User: The target is a HEPN domain-containing protein from Actinomycetota: MSRGTGRTKRCGTEDAARRLEDARQFLEVAERTTAPGYGDVVATNAIHAAIAAADVICCLRLGRRSNDGNHRVAVDLLRQVDAQLANHLRRALDHKQQAAYESRDLSDRDAAACVEQARRLYRSAQEAVAGKRPRAT

The starting design is a 69-residue minibinder: MMSKKEIIKKLKKIRKKASSSKSLMLKLVANALSFVINKIRKSTTKESLKKDQEYGDFVYNEVEKELKK

Modelled complex:
């Protein structure tokens, strides 16, 4: 019944490992490009890290993840696993959406909040992968 | 003293190298260069151009480090 049509796609442990590396790289770029007045660059990468981390968790716990660009679907899927983690993802997305809605640059403080929320999701994704890592035999 | 056009040309050149890489890291930093190029293009004051150029140089150096890996 749960087929990857239009909004989500199937994924497993190998997909999760690849998305965890994506999340790590997004987060590293967010941190390496941090400078006062350039919060939009930082937040864009932090949000991508957060979504990639959510994908890891959803792949491992649900066997599926959102299709690229479907941020609302990513939040909804993650909520099925852990509402607190889903709230972190939603808040990160809200910072950027609100700045765009108000036609303003994203503040350094809001960008830092995006990074912190991405870090929390990334840590949770790391723990999920560590719990699923096959034994070397 | 580099003009706005010369700064943009320098950043576009390294962006092209970064974006043609299969490395996700380089593609991501190339996106940061696109943001900076757009800010420089729209800059209207000496102070904002100087700040944007400094950030562009900072990101340029991060791309160069990554390209050498």
């Amino acid at each position: 019944m749960s087929r990857g049509t239009g909004r989500t796609k199937r994924c497993g442990t190998e997909d999760a490992a690849r998305r965890l590396e994506d999340a790590r790289q997004f987060l590293e770029v967010a941190e390496r490009t941090t400078a006062p007045g350039y919060g939009d660059v930082v937040a864009t990468n932090a949000i991508h890290a957060a979504i990639a981390a959510a994908d890891v968790i959803c792949c491992l716990r649900l066997g599926r993840r959102s299709n690229d660009g479907n941020h609302r679907v990513a939040v909804d899927l993650l909520r099925q696993v852990d509402a607190q983690l889903a709230n972190h993802l939603r808040r990160a997305l809200d910072h950027k959406q609100q700045a765009a809605y108000e036609s303003r640059d994203l503040s350094d403080r809001d960008a830092a909040a995006c990074v912190e929320q991405a870090r929390r999701l990334y840590r949770s994704a790391q723990e999920a992968v560590a719990g699923k890592r096959p034994r070397a035999t | 003293m580099m003009s706005k056009k010369e700064i943009i040309k320098k950043l576009k050149k390294i962006r092209k190298k970064a974006s043609s890489s299969k490395s996700l890291m380089l593609k991501l930093v190339a996106n940061a260069l696109s943001f900076v190029i757009n800010k420089i293009r729209k800059s209207t004051t000496k102070e904002s151009l100087k700040k944007d150029q400094e950030y562009g140089d900072f990101v340029y150096n991060e791309v160069e480090k990554e390209l050498k890996k």

Where do they meet?

Advisor: The binder's second and third helices cover a target helix running through Asp22, Gln25, Phe26, Val29, Arg32 and Thr33, the following loop with Tyr38, and Asp40 and Val41 beyond it. All structures and outcomes here are computed predictions about the interface, not measurements.

User: With the start as the reference, would switching to E66L improve binding?

Advisor: No, it's a predicted setback. Glu66, on the binder's third helix, forms a salt bridge with target Arg32, which uncharged leucine cannot replace. The backbone hydrogen bonds from binder Lys51 and Asp52 to target Tyr38 also disappear.

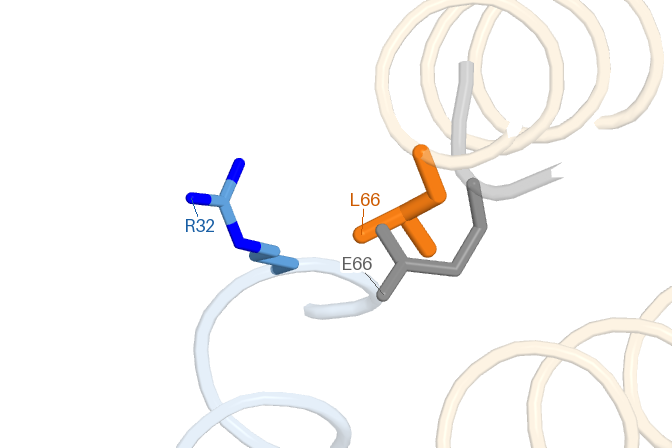
E66L beside target Arg32, with the old side chain gray, the new one orange and the target blue. In every panel, a dashed line is a polar contact in that particular model; the description keeps to bonds found in a majority of the models.

User: Would you keep or drop M25I with K51F?

Advisor: Drop it; predicted binding suffers. On the binder's second helix, Ile25 keeps methionine's contacts with target Gln25 and Val29 but loses Glu28. Binder Phe51 lies against target Pro36 and Tyr38, but positions 51 and 52 lose their backbone hydrogen bonds to Tyr38. Neither substitution can be blamed alone.

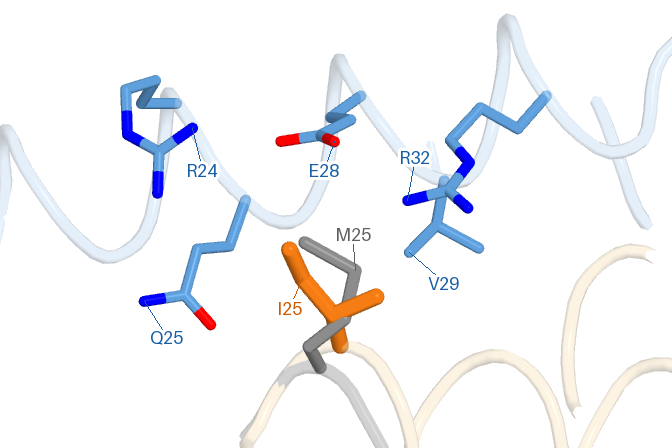
M25I near target Gln25, Glu28 and Val29.

User: Tell me if K51G compromises binding.

Advisor: Yes, severely, in the prediction. Binder Lys51 rests against target Tyr38, whereas the glycine candidate has no reliable placement. Glycine probably both removes that packing and loosens the helix.

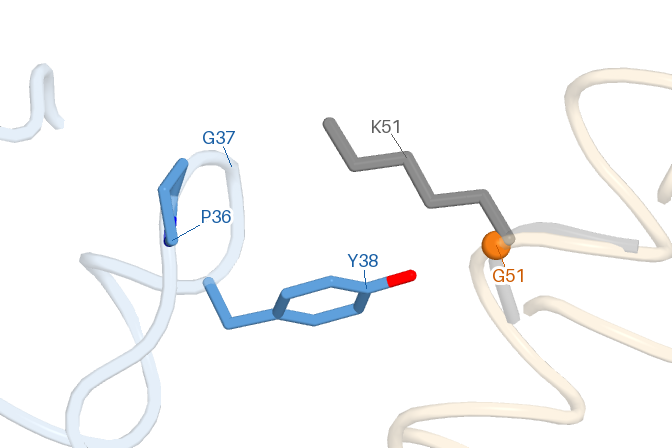
K51G overlaid on the reference pose, by target Pro36, Gly37 and Tyr38.

User: Would K51Y with Y55H improve on the reference?

Advisor: No, a large setback is predicted. Tyr55, on the binder's third helix, hydrogen-bonds to the target's Thr33 backbone and touches Ala35 and Tyr38. With it and Lys51 both replaced, no dependable arrangement emerges, and their effects can't be separated.

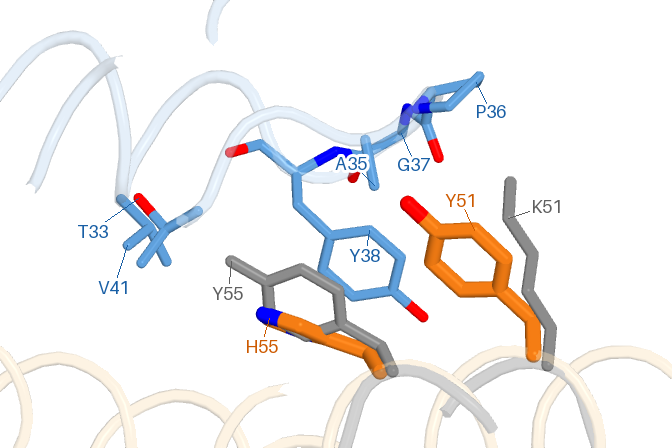
K51Y and Y55H overlaid on the reference pose, around target Thr33, Ala35 and Tyr38.

User: Keep or drop F58S with E66L?

Advisor: Drop it; modelled binding weakens. Phe58, on the binder's third helix, covers target Arg32 and Thr33, while neither the small serine nor Leu66 holds a lasting contact. E66L is already unfavorable alone, so serine's share is unclear.

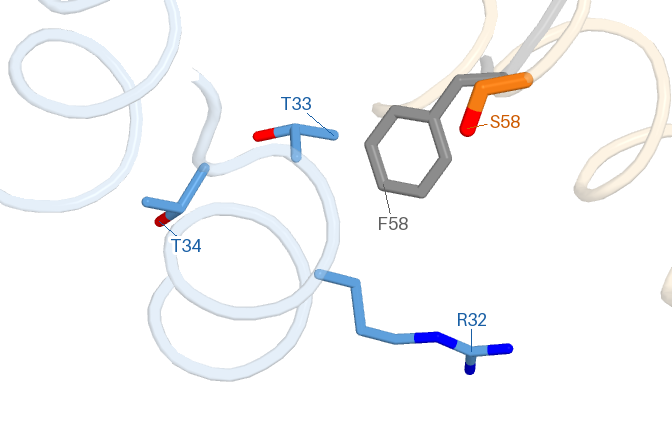
F58S beside target Arg32, Thr33 and Thr34.

User: Does D52W compromise binding?

Advisor: Yes, predicted binding falls sharply. Binder Asp52 hydrogen-bonds to target Tyr38 through both backbone and side chain, but the tryptophan candidate can't be placed with confidence. Its double ring may be too bulky here.

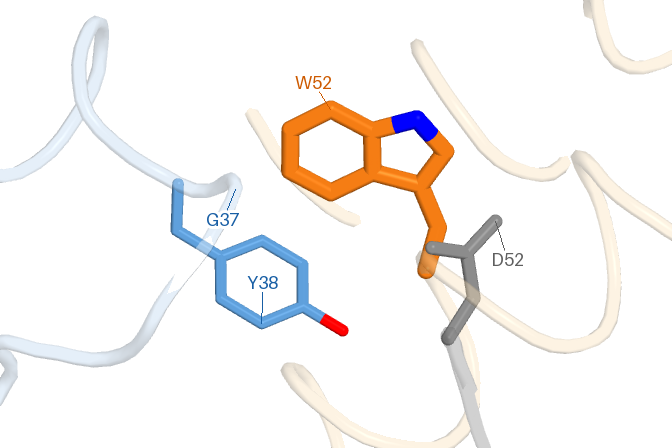
D52W beside target Gly37 and Tyr38.

User: Would switching to D52H help?

Advisor: Yes, it's a predicted improvement, and becomes the reference. Binder His52 gives up the backbone bond but both hydrogen-bonds to and leans on target Tyr38, suggesting that a compact polar ring suits this spot. Binder Phe35 also reaches target Thr44, and binder Lys39 gains a salt bridge with target Asp40.

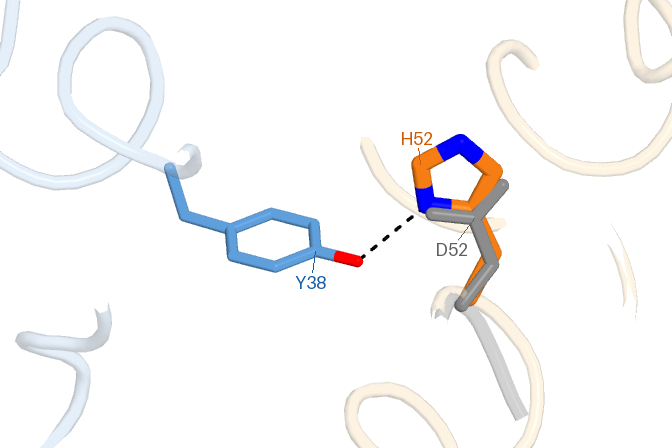
D52H beside target Tyr38.

User: Would you keep N31E?

Advisor: Drop it; computed binding suffers. Asn31, on the binder's second helix, only grazes target Thr44, and glutamate finds no steady partner. Binder Leu28, Phe35 and Lys39 also lose some packing, so the harm may be indirect.

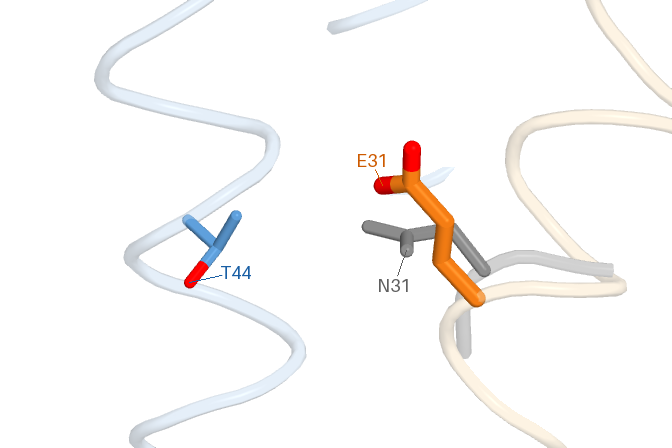
N31E near target Thr44.

User: Tell me if Y55R compromises binding.

Advisor: Yes, the predicted loss is large. Binder Arg55 still touches target Ala35 and Tyr38 but lacks tyrosine's hydrogen bond to Thr33. The binder shifts, and its Leu24 leaves target Asp22 and Gln25, suggesting that tyrosine helps position the whole interface.

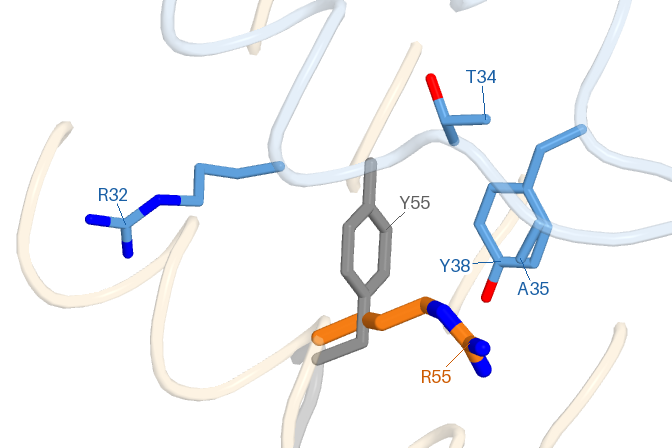
Y55R near target Arg32, Ala35 and Tyr38, with the old binder overlaid on the new pose.

User: Would N31S with H52F beat the reference?

Advisor: No, it's a major predicted setback, with no trustworthy bound arrangement. Phenylalanine can't make histidine's side-chain hydrogen bond to target Tyr38. That is a plausible cause, though replacing binder Asn31 may contribute.

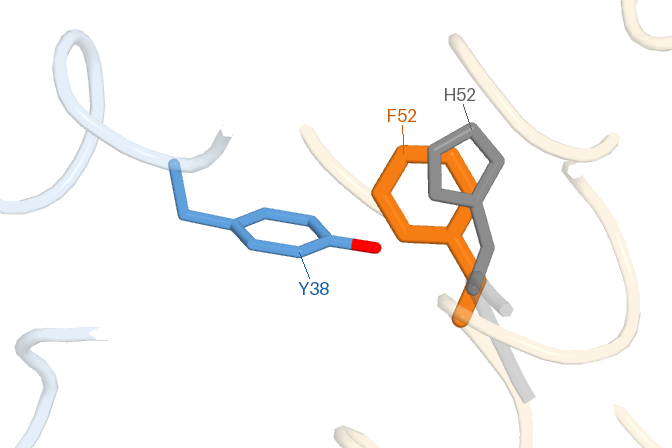
H52F overlaid on the reference pose, beside target Tyr38.

User: Keep or drop Y55W with F58D?

Advisor: Drop it; expected binding is far weaker, and the binder's placement is uncertain. Both original rings lie against target Thr33. Tryptophan adds bulk without tyrosine's hydroxyl, and aspartate trades a broad surface for a charge; either could be responsible.

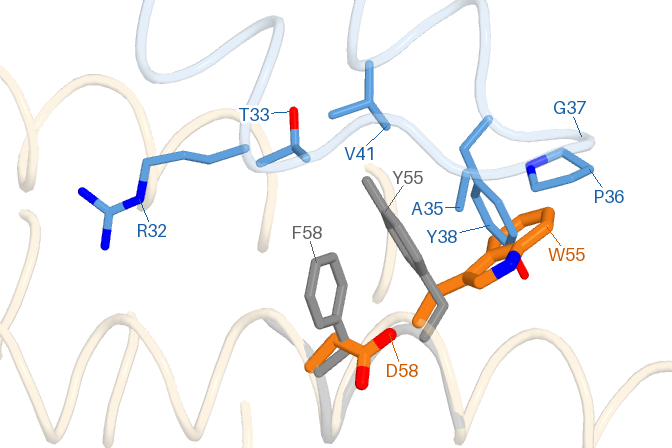
Y55W and F58D overlaid on the reference pose, by target Arg32, Thr33 and Tyr38.

User: Does Y55L compromise binding?

Advisor: Yes, heavily, according to the prediction, which settles on no clear complex. Leucine is hydrophobic but has neither the ring nor the hydroxyl, and the niche between target Thr33, Ala35 and Tyr38 may need both.

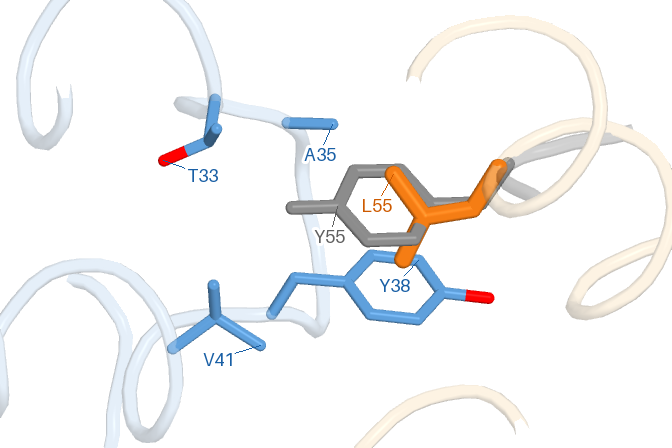
Y55L overlaid on the reference pose, among target Thr33, Ala35 and Tyr38.

User: Would swapping the reference for F35Y help?

Advisor: Yes, predicted binding improves, and this candidate becomes the reference. The ring, on the binder's second helix, stays against target Asp40 and Val41 and exchanges Thr44 for Tyr38. Its new hydrogen bond to Asp40 probably outweighs the salt bridge that binder Lys39 loses there.

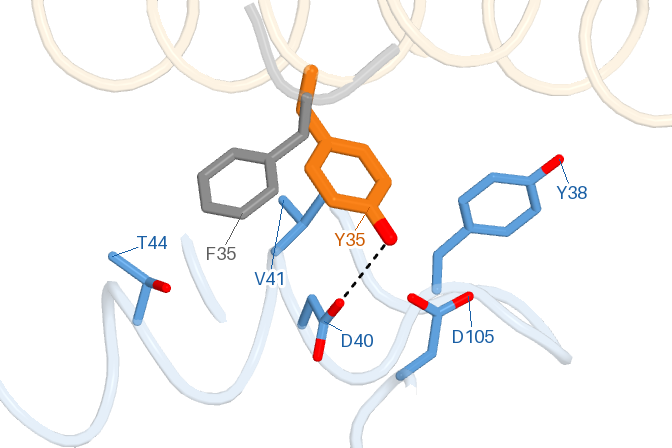
F35Y among target Tyr38, Asp40, Val41 and Thr44.

User: Would you keep or drop M25I with V29L?

Advisor: Keep it as the new reference; predicted binding improves greatly. Binder Ile25 touches target Gln25 and Val29, without methionine's Glu28 contact or backbone bond to Gln25. Binder Leu29 only brushes target Val29 and Thr33, whereas the valine sat against target Val29. These contacts don't explain the gain, and the credit belongs to the pair.

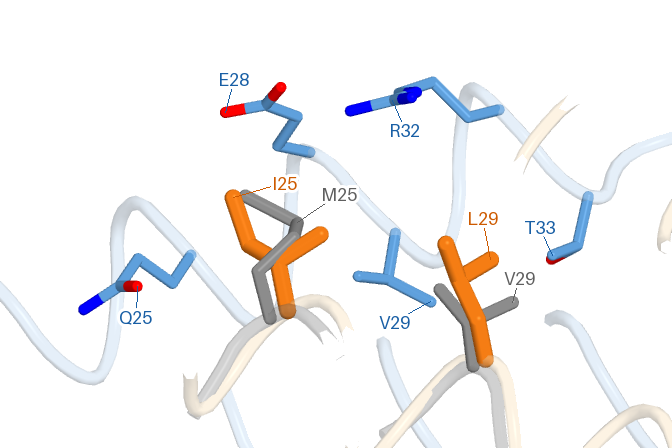
M25I and V29L facing target Gln25, Glu28, Val29 and Thr33.

User: Tell me if I25N with L28V compromises binding.

Advisor: Yes, modelled binding is compromised. Binder Ile25 and Leu28 both cover target Val29, and neither replacement does. The binder moves, with its Asn25 hydrogen-bonding to target Asp22 and its Val28 meeting target Phe26 and His48. Reduced hydrophobic coverage is a likely cause.

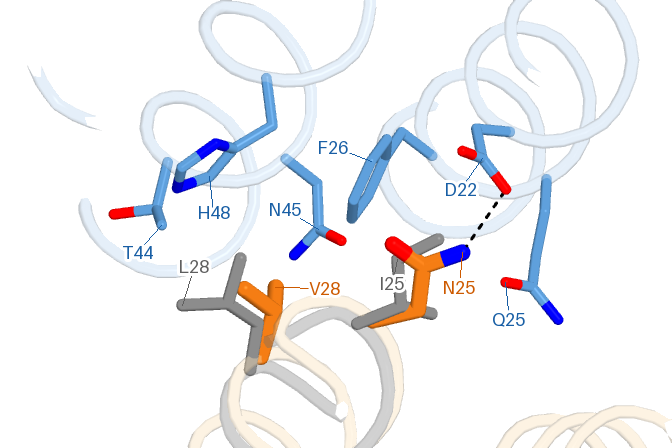
I25N and L28V near target Asp22, Phe26 and His48, with the old binder overlaid on the new pose.

User: Would L29E improve on the reference?

Advisor: No, it's a large predicted setback. Glutamate replaces leucine's light contacts with a salt bridge to target Arg32, but backbone hydrogen bonds vanish from binder Glu62 to that arginine and from binder Lys51 to target Tyr38. A charge may be poorly tolerated beside the target's nonpolar Val29.

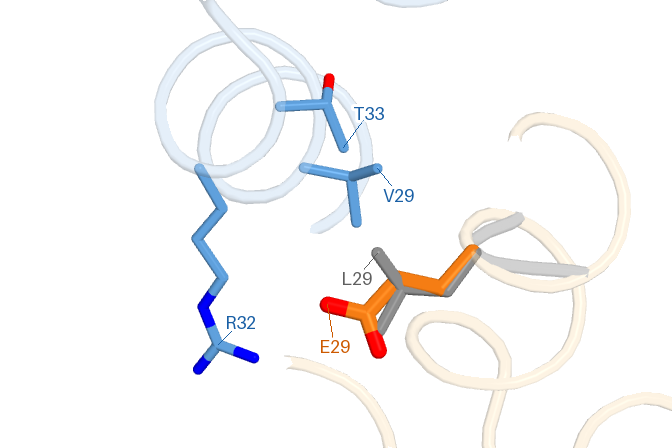
L29E beside target Val29, Arg32 and Thr33.

User: Keep or drop K51L with F58Q?

Advisor: Either way; predicted binding hardly shifts, so the reference stays. Binder Leu51 preserves lysine's packing and backbone bond with target Tyr38, suggesting that the charge is dispensable. Binder Gln58 trades ring packing for hydrogen bonds to the target backbone at Arg32 and Thr34, which may compensate.

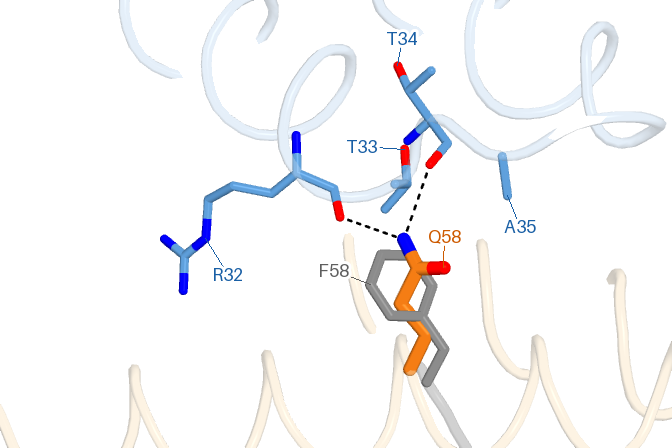
F58Q beside target Arg32, Thr33 and Thr34.

User: Does R15K compromise binding?

Advisor: No, predicted binding is about the same, and the reference is unchanged. Position 15 lies on the binder's first helix, where neither arginine nor lysine makes lasting contact with the target.

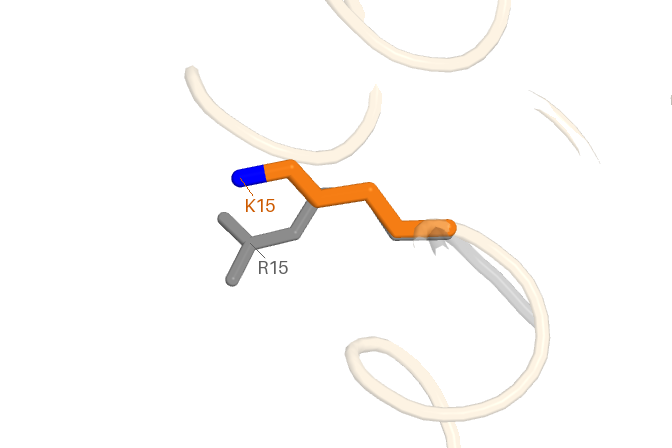
R15K, with no target residue close enough to draw.

User: Which candidate is best overall?

Advisor: The one carrying M25I, V29L, F35Y and D52H, predicted to bind far better than the start and with a confidently modelled interface: MMSKKEIIKKLKKIRKKASSSKSLILKLLANALSYVINKIRKSTTKESLKKHQEYGDFVYNEVEKELKK

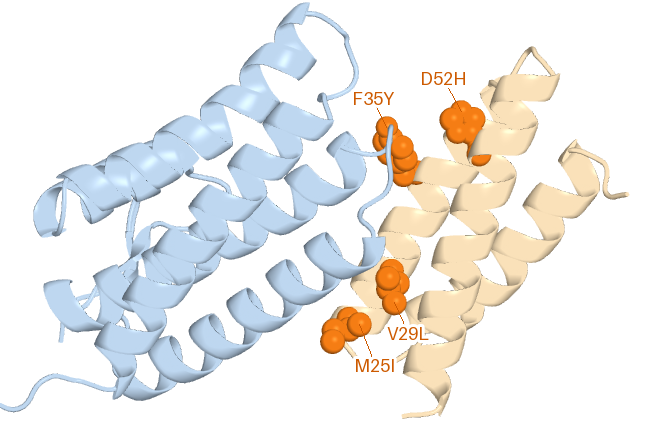
The final complex, with the target pale blue, the binder pale orange and side chains changed from the start as orange spheres.

User: What does this target want from a binder?

Advisor: Around the target's Tyr38 loop, the predictions favor rings that both pack and hydrogen-bond: binder His52 for target Tyr38, binder Tyr55 for the target's Thr33 backbone, and binder Tyr35 for target Asp40. Binder position 51 does best when it packs against Tyr38 and keeps its backbone bond, as lysine does, or leucine alongside Gln58.

Over target Gln25, Phe26 and Val29, they favor a hydrophobic binder face of Leu24, Ile25 and Leu28, with Leu29 at its edge. Target Arg32 pairs with binder Glu62 and Glu66, while binder position 58 supplies packing or, possibly, hydrogen bonds nearby.

In the binder, they disfavor replacing Tyr55, removing the charge at 66, or placing glycine at 51, tryptophan at 52, or glutamate at 29 or 31. Even a new salt bridge can come with weaker predicted binding, so each contact needs weighing against what is lost around it.